# Designing against an arginine-rich strand: a 66-residue minibinder, mutation by mutation

The target is a putative restriction endonuclease domain-containing protein from Cyanobacteriota, and the binder is a minibinder of 66 residues. Neither the structures nor the binding effects described here were measured; all of them were computed.

Target sequence: MIANPQSQKMTVEAYLEWEPHQELRYEFINGDILAMTGGSIPHNDIAINLLAALRPHVRPKGCRINIADAKVKVTESIYRYPDVVVSCDQRDRIAINAIQYPKLIVEVLSPATEALDRGKKFKEYRTLPSLEEYVLISSTEINVEIYRRGEGRLWLYRAYQAGDVITLESVGFEFAIALLYEDIPLDR

Starting binder sequence: MEEVKKQFKALFKKYGFTGPEAADYLDEIMKYLAEENALAIPDGDLPDEFKEEEKKIHRQYVKENR

A model of the two together, with the target as the first chain:
């Protein structure tokens, strides 16, 4: 196994053994590893606001909710660290290394990651049979976009703006969009 | 509702999406827009630019009909 992960392809087995011992978290995409960098303070605060609203609702239903440091196995060769993940599958209750059956995935967008989150990551995440909703939360304006799995092979997209109430159908929860942006410095 | 349908039709024509499959998809778009204010997107390899234009049409419609 080659010890320089940034310059050479790594096997899935090597990644899974190597990554937990690192100071940083790394995503794994088809042999490539990608170091996770910290988000801005607004990025973190938005994720915390969502966690605070959602956790009291989902935990009594037997779901787990994780923020920022829970690895998700997307495919046999792709592992990601979404900003927020909810799984209501019993098999994930005892998960140690990776969540495998996420019901809800949330990404808080930054200018650097927006295109990836909207494009490639969604294409990857929608291959997860368990995934019912994918949520994109802007960190620069009051805007939330939700893809919900529909009938057949459809996804149902909705966008939410200032003044709206957000419905997370996958977990049966409603909340005001303003809750996510409480005390967040946005460009006026 | 007629105005937004025309916008989706024009977008479909721009990308060469015609025929029975395109008509069925347009019907689905109009159904979910009316029932849920949602944009139906098939799980497939539609061009990213097309999907972004769909979402622009949808967001404008929802904003105007709040």

The chemical problem is a mixed surface. Target strands present leucines and aromatic residues (Leu154, Trp155, Leu156, Tyr157) beside arginines (Arg148, Arg158), with Arg153 in a nearby loop. A target helix adds more positive charge through Arg118, Lys123 and Arg126. A binder must cover greasy patches and answer positive charge within a small area.

In the starting model, binder strand 1 paired with the target strand through backbone hydrogen bonds, from Leu39 to Tyr157 and from Ile41 to Trp155. Binder helix 2 placed Glu28 and Tyr32 over Leu154 and set Glu36 in a salt bridge with Arg148. Asp43, in the loop after strand 1, formed a salt bridge with Arg126. Binder helix 3 brought His58 and Arg59 to the far side, but also held Lys51 and Lys55 near target arginines. At the binder's C-terminus, Arg66 formed a salt bridge with target Asp164.

Each mutant below was compared with the parent, meaning the best design at that point. A mutation was carried forward only if its mutant replaced the parent.

## L39Y

This mutant changed binder Leu39, in strand 1, to tyrosine. It was predicted to be strongly deleterious, so the parent was kept. Leu39 had packed against target Tyr157 while its backbone hydrogen-bonded to the same residue. With tyrosine there, the model gave no placement reliable enough to read contacts from. A plausible reason is that the larger, more polar ring did not suit the space leucine had filled.

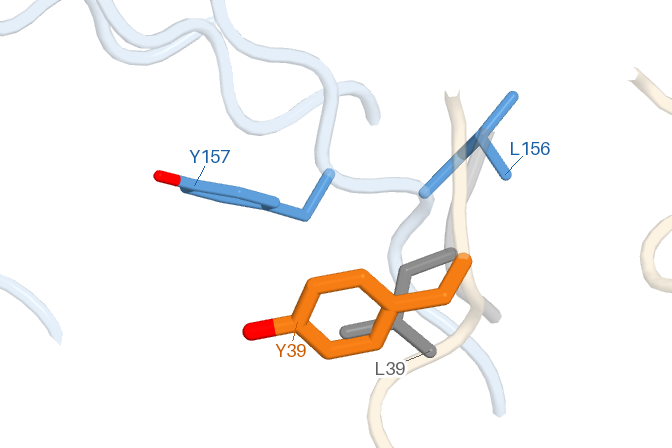
Close-up of L39Y near target Leu156 and Tyr157, with the old side chain in gray, the new one in orange and the target's residues in blue. Here and below, any dashes link polar atoms that lie close in one sampled model; the description keeps to bonds found in a majority of the models.

## L39M with P42S

Two strand 1 residues changed together here: Leu39 to methionine and Pro42 to serine. Predicted affinity fell far below the parent's, and neither mutation was kept. Met39 retained both the backbone hydrogen bond and the packing against target Tyr157. Ser42, like the proline before it, only grazed Arg153 and Leu154. The one listed loss was remote, where binder Arg66 gave up its hydrogen bond to the backbone of target Ala162. These contacts do not account for so large a drop, and the pair cannot be separated.

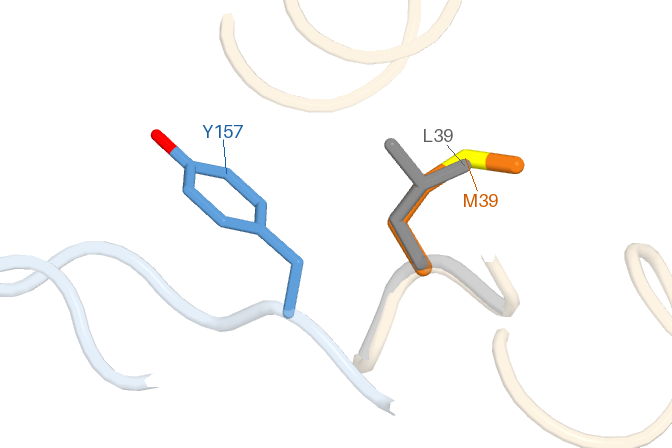
Close-up of L39M beside target Tyr157.

## L39F

Here binder Leu39 became phenylalanine, an aromatic side chain without tyrosine's hydroxyl group. The mutant ranked far lower than the parent, which therefore stood. Leucine's packing and backbone pairing with target Tyr157 could not be compared with anything, because the phenylalanine model had no dependable binding position. Since this ring lacks the hydroxyl, polarity alone is unlikely to explain the tyrosine result; ring size may matter at this position.

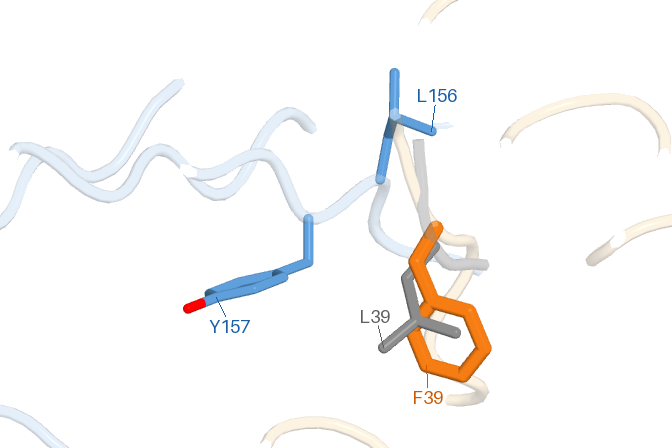
Close-up of L39F near target Leu156 and Tyr157.

## E36V with R66L

This mutant replaced two charged binder residues with greasy ones: Glu36, at the end of helix 2, with valine, and Arg66, at the C-terminus, with leucine. The pair was predicted to be highly deleterious and was dropped. Glu36 had formed a salt bridge with target Arg148, while Val36 made only slight contact with Arg158. Arg66 had bridged to Asp164 and hydrogen-bonded to the backbone of Ala162, and Leu66 held on to nothing. Binder Pro42 gained packing on Leu154, but Ala38 lost its packing on Arg158. The likely cost was the loss of two charge pairings, though the share owed to each is unknown.

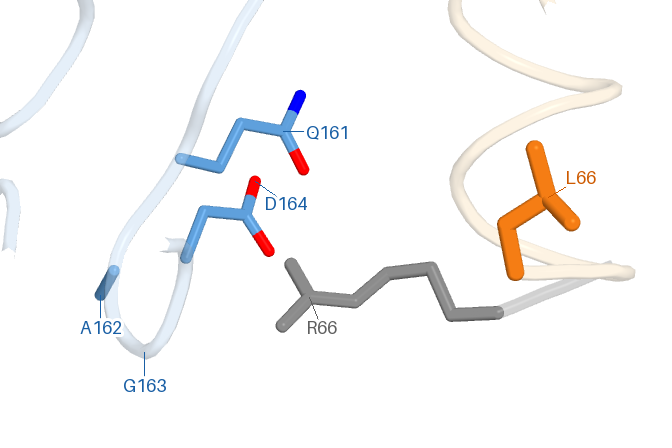
Close-up of R66L near target Gln161, Ala162, Gly163 and Asp164.

## K51E

Binder Lys51, in helix 3, sat close to target Arg126, a pairing of like charges. This mutant reversed the binder's charge with glutamate. It scored far below the parent in predicted affinity, and lysine was retained. Simple charge reasoning would have favored an acid beside arginine, yet Glu51 formed no lasting contact with the target. The whole binder also moved in the model, and Arg59 and Arg66 lost hydrogen bonds to Tyr157 and to the backbone of Ala162. Why the binder moved is not clear from the contacts.

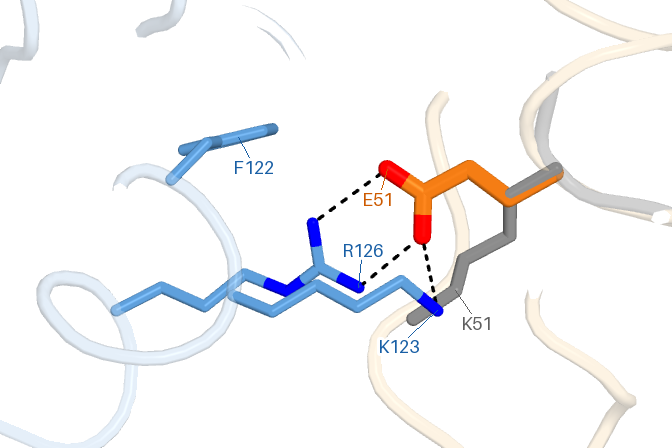
Close-up of K51E near target Phe122, Lys123 and Arg126, with the old binder laid onto the new pose.

## A40V with G44I

Two small binder residues grew in this mutant: Ala40 in strand 1 became valine, and Gly44 in the following loop became isoleucine. Predicted affinity was far lower than the parent's, so both were discarded. Val40 did gain packing against target Leu154 and Leu156, where alanine had made only light contact, and neighboring Ile41 gained packing on Trp155. Ile44, however, found no partner. Asp43 lost its backbone hydrogen bond with Arg153, and Arg66 lost the one to the backbone of Ala162. The added bulk may have disturbed the loop next to Asp43, but which mutation was responsible cannot be told.

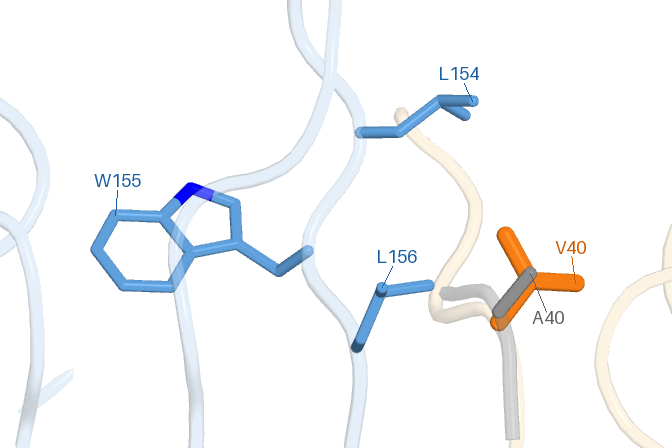
Close-up of A40V near target Leu154, Trp155 and Leu156.

## L39N with D43L

This mutant made binder Leu39 polar, as asparagine, and made Asp43 greasy, as leucine. The combination was predicted to be severely deleterious, and the parent stayed in place. Asn39 only brushed target Tyr157 and Arg158. Leu43 packed on Tyr147 and Tyr157, but the salt bridge from Asp43 to Arg126 was gone. The strand pairing had also slid: Ile41 now hydrogen-bonded through its backbone with Tyr157 instead of Trp155, and Leu43 took over Trp155. Glu36 lost its salt bridge with Arg148 as well. Swapping a greasy anchor for a polar residue and an acid for a neutral one probably removed what held the original alignment, although the two effects are mixed.

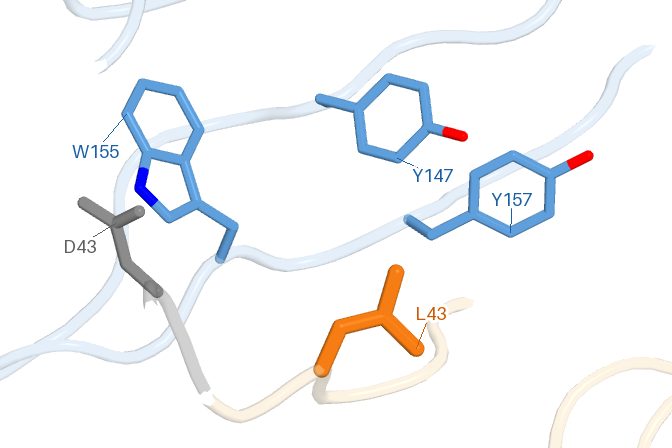
Close-up of D43L near target Tyr147, Trp155 and Tyr157, with the old binder laid onto the new pose.

## Y32V with R66S

Here binder Tyr32, in helix 2, became valine, and the C-terminal Arg66 became serine. The mutant ranked below the parent in predicted affinity, by a clear but not extreme margin, and neither mutation was adopted. Tyr32 had covered both Leu154 and Leu156 of the target; the smaller valine reached only Leu156. Ser66 made no lasting contact, so the salt bridge with Asp164 disappeared. Arg59 also lost its packing on Ala159. Less greasy coverage and a missing charge pair both fit the result, without showing which counted more.

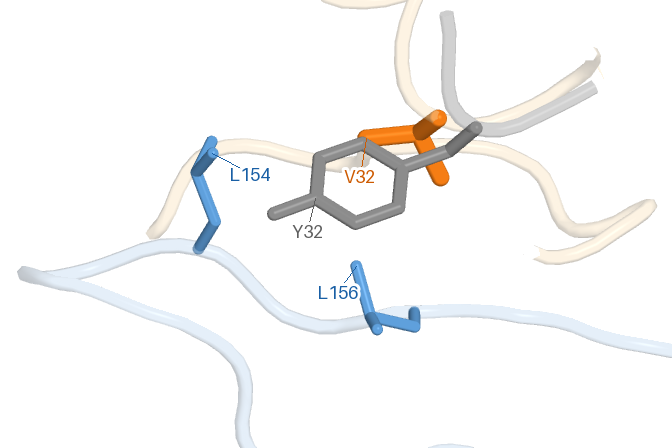
Close-up of Y32V near target Leu154 and Leu156.

## L39K

This mutant placed a positively charged lysine at binder position 39. Predicted affinity dropped far below the parent's, and leucine remained. The packing and backbone hydrogen bond that Leu39 shared with target Tyr157 had no counterpart to examine, because the lysine model never reached a convincing arrangement. A charged side chain in a spot that had been filled by a greasy one is a reasonable suspect.

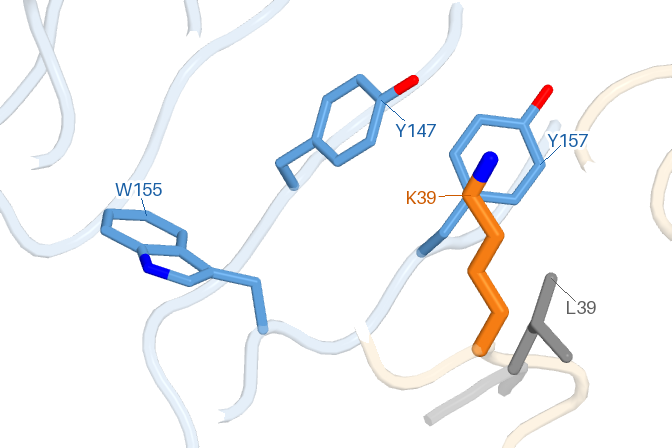
Close-up of L39K near target Tyr147, Trp155 and Tyr157.

## N37W

Binder Asn37 lies in the short loop between helix 2 and strand 1, and this mutant replaced it with tryptophan. It was predicted to be strongly deleterious, leaving the parent unchanged. Asn37 had made only faint contact with target Tyr157 and Arg158, so little binding was at stake in the original side chain. The tryptophan model offered no trustworthy pose. The large ring system may simply have been too bulky for this position.

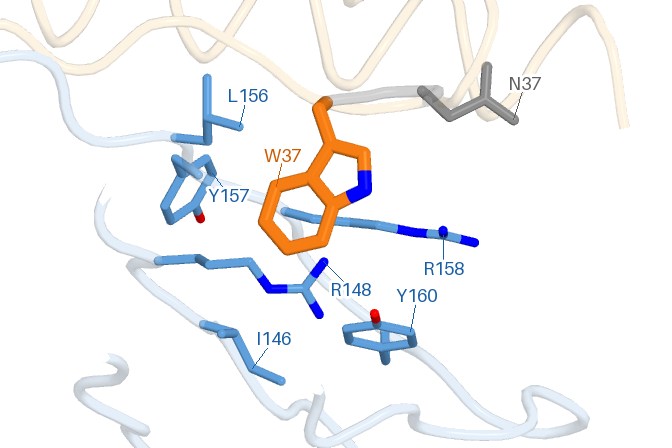
Close-up of N37W near target Ile146, Arg148, Leu156, Tyr157, Arg158 and Tyr160.

## P42L

A single mutation changed binder Pro42, near the end of strand 1, to leucine. It was predicted to be beneficial, and P42L was carried forward in a new parent. Proline had scarcely touched target Arg153 and Leu154, whereas Leu42 packed on both. Nearby, Glu21 gained a salt bridge with Arg153, and Tyr25 and Ala40 gained packing on Leu154. There were losses too: His58 no longer packed on Tyr157, and Arg59 lost its hydrogen bond to Tyr157 and its packing on Ala159. The gain probably came from better greasy coverage around Leu154.

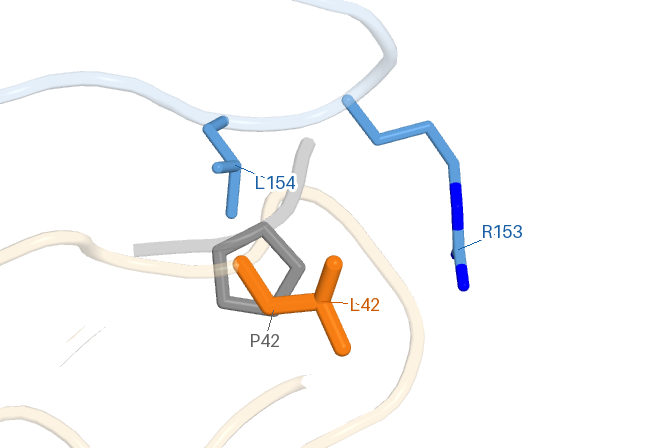
Close-up of P42L near target Arg153 and Leu154.

## Y32K with A38L

Built on the P42L parent, this mutant changed binder Tyr32 to lysine and Ala38, in the loop before strand 1, to leucine. The pair scored below the parent in predicted affinity, and both were rejected. Lys32 still packed on target Leu156, as tyrosine had. Leu38 kept alanine's packing on Arg158 and added Leu156. Against that, Ala40 lost its packing on Leu154. Local contact was largely preserved, so the contacts explain the decline only weakly.

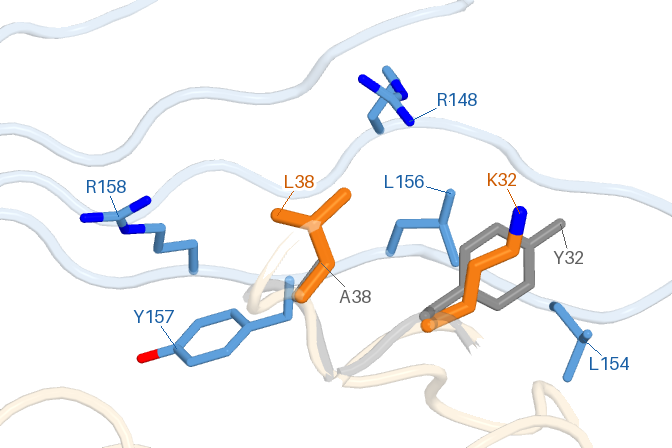
Close-up of Y32K and A38L near target Arg148, Leu154, Leu156, Tyr157 and Arg158.

## E21A with L42Q

This mutant removed the charge of binder Glu21, in helix 2, by changing it to alanine, and turned the new Leu42 into glutamine. It was predicted to be far worse than the parent, so Glu21 and Leu42 both stayed. Ala21 lost the salt bridge with target Arg153. Gln42 only skimmed Arg153 and Leu154, where leucine had packed, and Tyr25 lost its own packing on Leu154. Glu36 gained a salt bridge with Arg158 but also came near the like-charged Glu169, while His58 regained packing on Tyr157. Replacing a greasy side chain with a polar one beside Leu154 was likely costly, but this mutant alone cannot assign the blame.

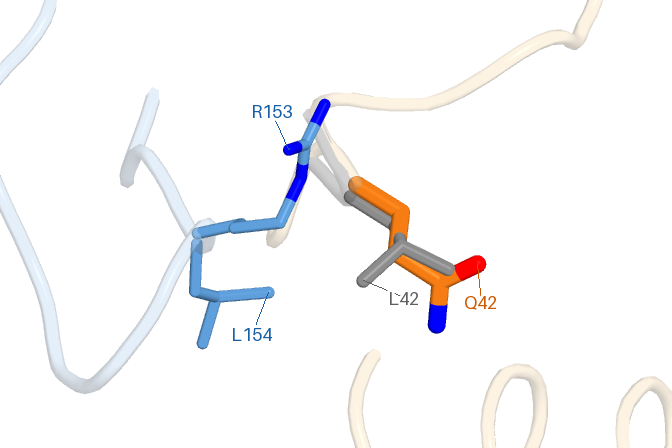
Close-up of L42Q near target Arg153 and Leu154.

## K51M with H58Y

Two helix 3 residues of the binder changed here: Lys51 to methionine and His58 to tyrosine. The mutant ranked higher than the parent in predicted affinity, and both mutations joined P42L in the next parent. Met51 took away the positive charge near target Arg126 and packed on Phe122 instead. Tyr58 packed on Tyr157 and Arg158, which histidine had only lightly touched. Elsewhere, Asp48 gained a salt bridge with Lys123, Lys55 gained one with Glu145, and Arg59 recovered its hydrogen bond to Tyr157, though Lys55 no longer packed on Tyr147. Relief of charge repulsion and wider greasy contact both fit the improvement, but their shares are unresolved.

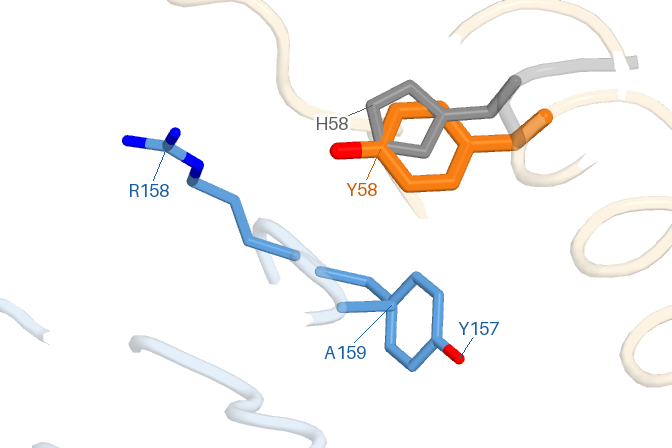
Close-up of H58Y near target Tyr157, Arg158 and Ala159.

## A38G

Binder Ala38 became glycine, a loss of one methyl group. Small as it was, the mutation was predicted to be strongly deleterious, and alanine was retained. Ala38 had packed on target Arg158; glycine has no side chain to do so, and its model lacked a settled binding position. Glycine's extra backbone flexibility, just before the pairing strand, may also have contributed.

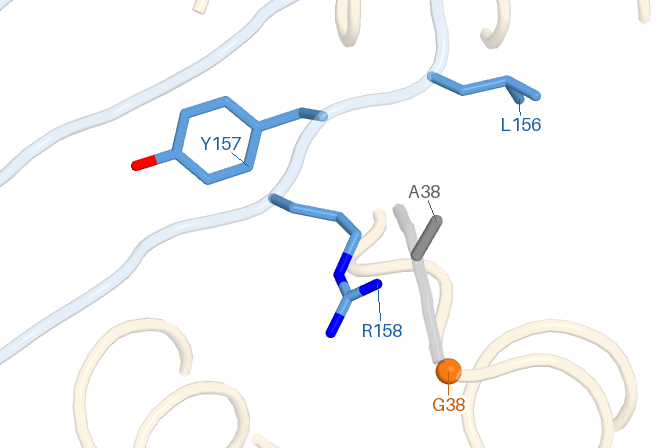
Close-up of A38G near target Leu156, Tyr157 and Arg158, with the variant laid onto the earlier design's pose.

## L39R

This mutant put arginine at binder position 39. Its predicted affinity was far lower than the parent's, and Leu39 was kept once more. As with lysine, no reliable pose emerged, so the fate of the packing and backbone hydrogen bond with target Tyr157 could not be followed. A long, charged side chain was probably a poor substitute for a compact, greasy one, especially on a target surface already rich in arginine.

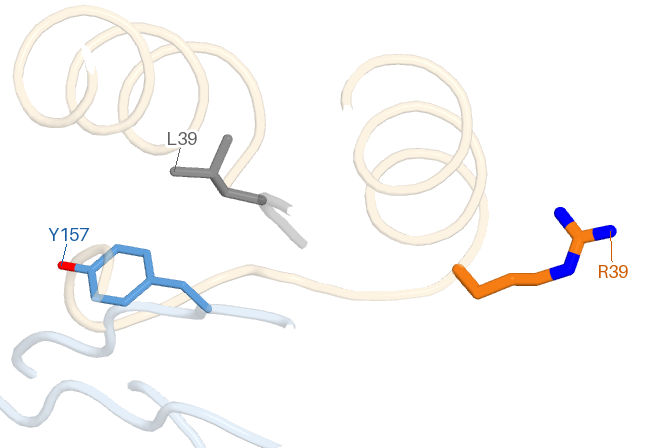
Close-up of L39R near target Tyr157, with the variant laid onto the earlier design's pose.

## E21R

Binder Glu21, in helix 2, was changed to arginine, reversing its charge. The mutation was predicted to be neutral, and with no gain to carry forward, the parent remained. Glu21 had formed a salt bridge with target Arg153, and Arg21 made no lasting contact. Losing an attractive charge pair would ordinarily be expected to hurt, so this bridge seems to have added little to predicted affinity.

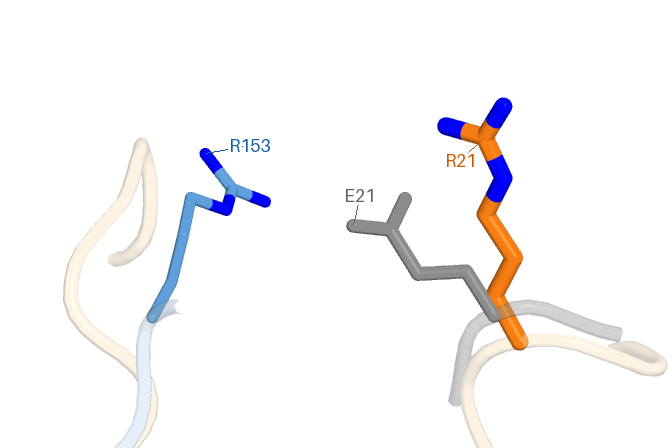
Close-up of E21R near target Arg153.

## Y25E with I41L

This mutant changed binder Tyr25, in helix 2, to glutamate and Ile41, in strand 1, to leucine. Predicted affinity was lower than the parent's, and both mutations were set aside. Tyr25 had packed on target Leu154, but Glu25 made no lasting contact. Leu41 kept isoleucine's backbone hydrogen bond with Trp155 and its packing on Tyr147 and Tyr157, while adding packing on Trp155. Ala40 lost its packing on Leu154, and the salt bridges from Glu21 to Arg153 and from Lys55 to Glu145 disappeared. The loss of greasy contact from Tyr25 is a likely contributor, though the pairing leaves some doubt.

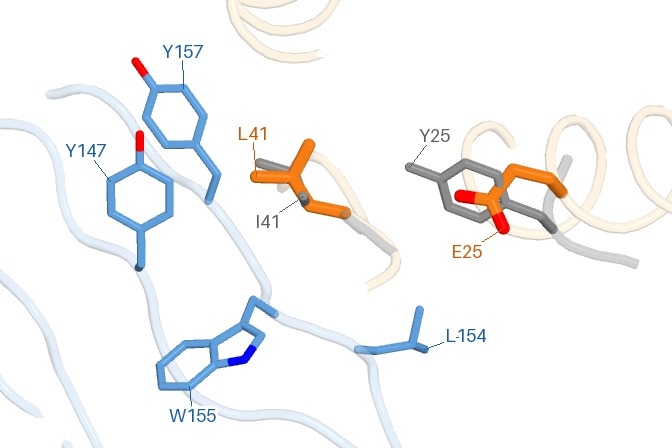
Close-up of Y25E and I41L near target Tyr147, Leu154, Trp155 and Tyr157.

## The best design

The best design was the parent carrying P42L, K51M and H58Y, and its predicted affinity was far higher than that of the starting binder.

Final binder sequence: MEEVKKQFKALFKKYGFTGPEAADYLDEIMKYLAEENALAILDGDLPDEFMEEEKKIYRQYVKENR

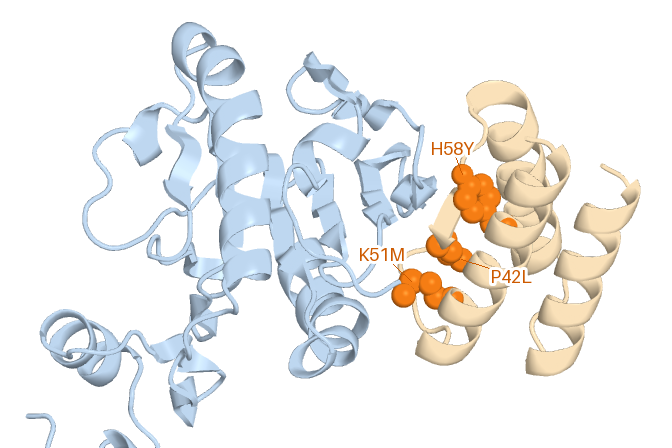
The whole final complex, with the target in pale blue, the binder in pale orange, and the side chains that differ from the start shown as orange spheres.

## What this target wants from a binder

The predictions favored a binder strand that paired with the target strand and carried leucine at position 39. Every replacement tried there ranked far lower, whether aromatic, polar or charged; methionine and asparagine were tested only alongside other mutations. Position 42 favored a greasy side chain over Arg153 and Leu154: leucine improved on proline by itself, while serine and glutamine appeared only in poorly ranked pairs.

Around that strand, the predictions favored small, unobtrusive loop residues. Alanine at position 38 outranked glycine clearly, and leucine in a paired mutant. Asparagine at 37 outranked tryptophan. In helix 2, tyrosines at 25 and 32 supplied contact with Leu154 and Leu156, and the mutants that replaced them ranked lower, always with a second mutation present.

Charge needed more care. Acids at 36 and 43 faced target arginines, and arginine at 66 faced Asp164; mutants lacking these charges ranked lower, but only in combinations. Glu21 looked dispensable, since arginine there was neutral. At position 51, near Arg126, an uncharged methionine appeared in a favorable pair with tyrosine at 58, whereas glutamate was strongly unfavorable. The lesson is to avoid assuming that an opposite charge will always help: on this surface, the predictions favored well-placed greasy contact at least as much as matched charges.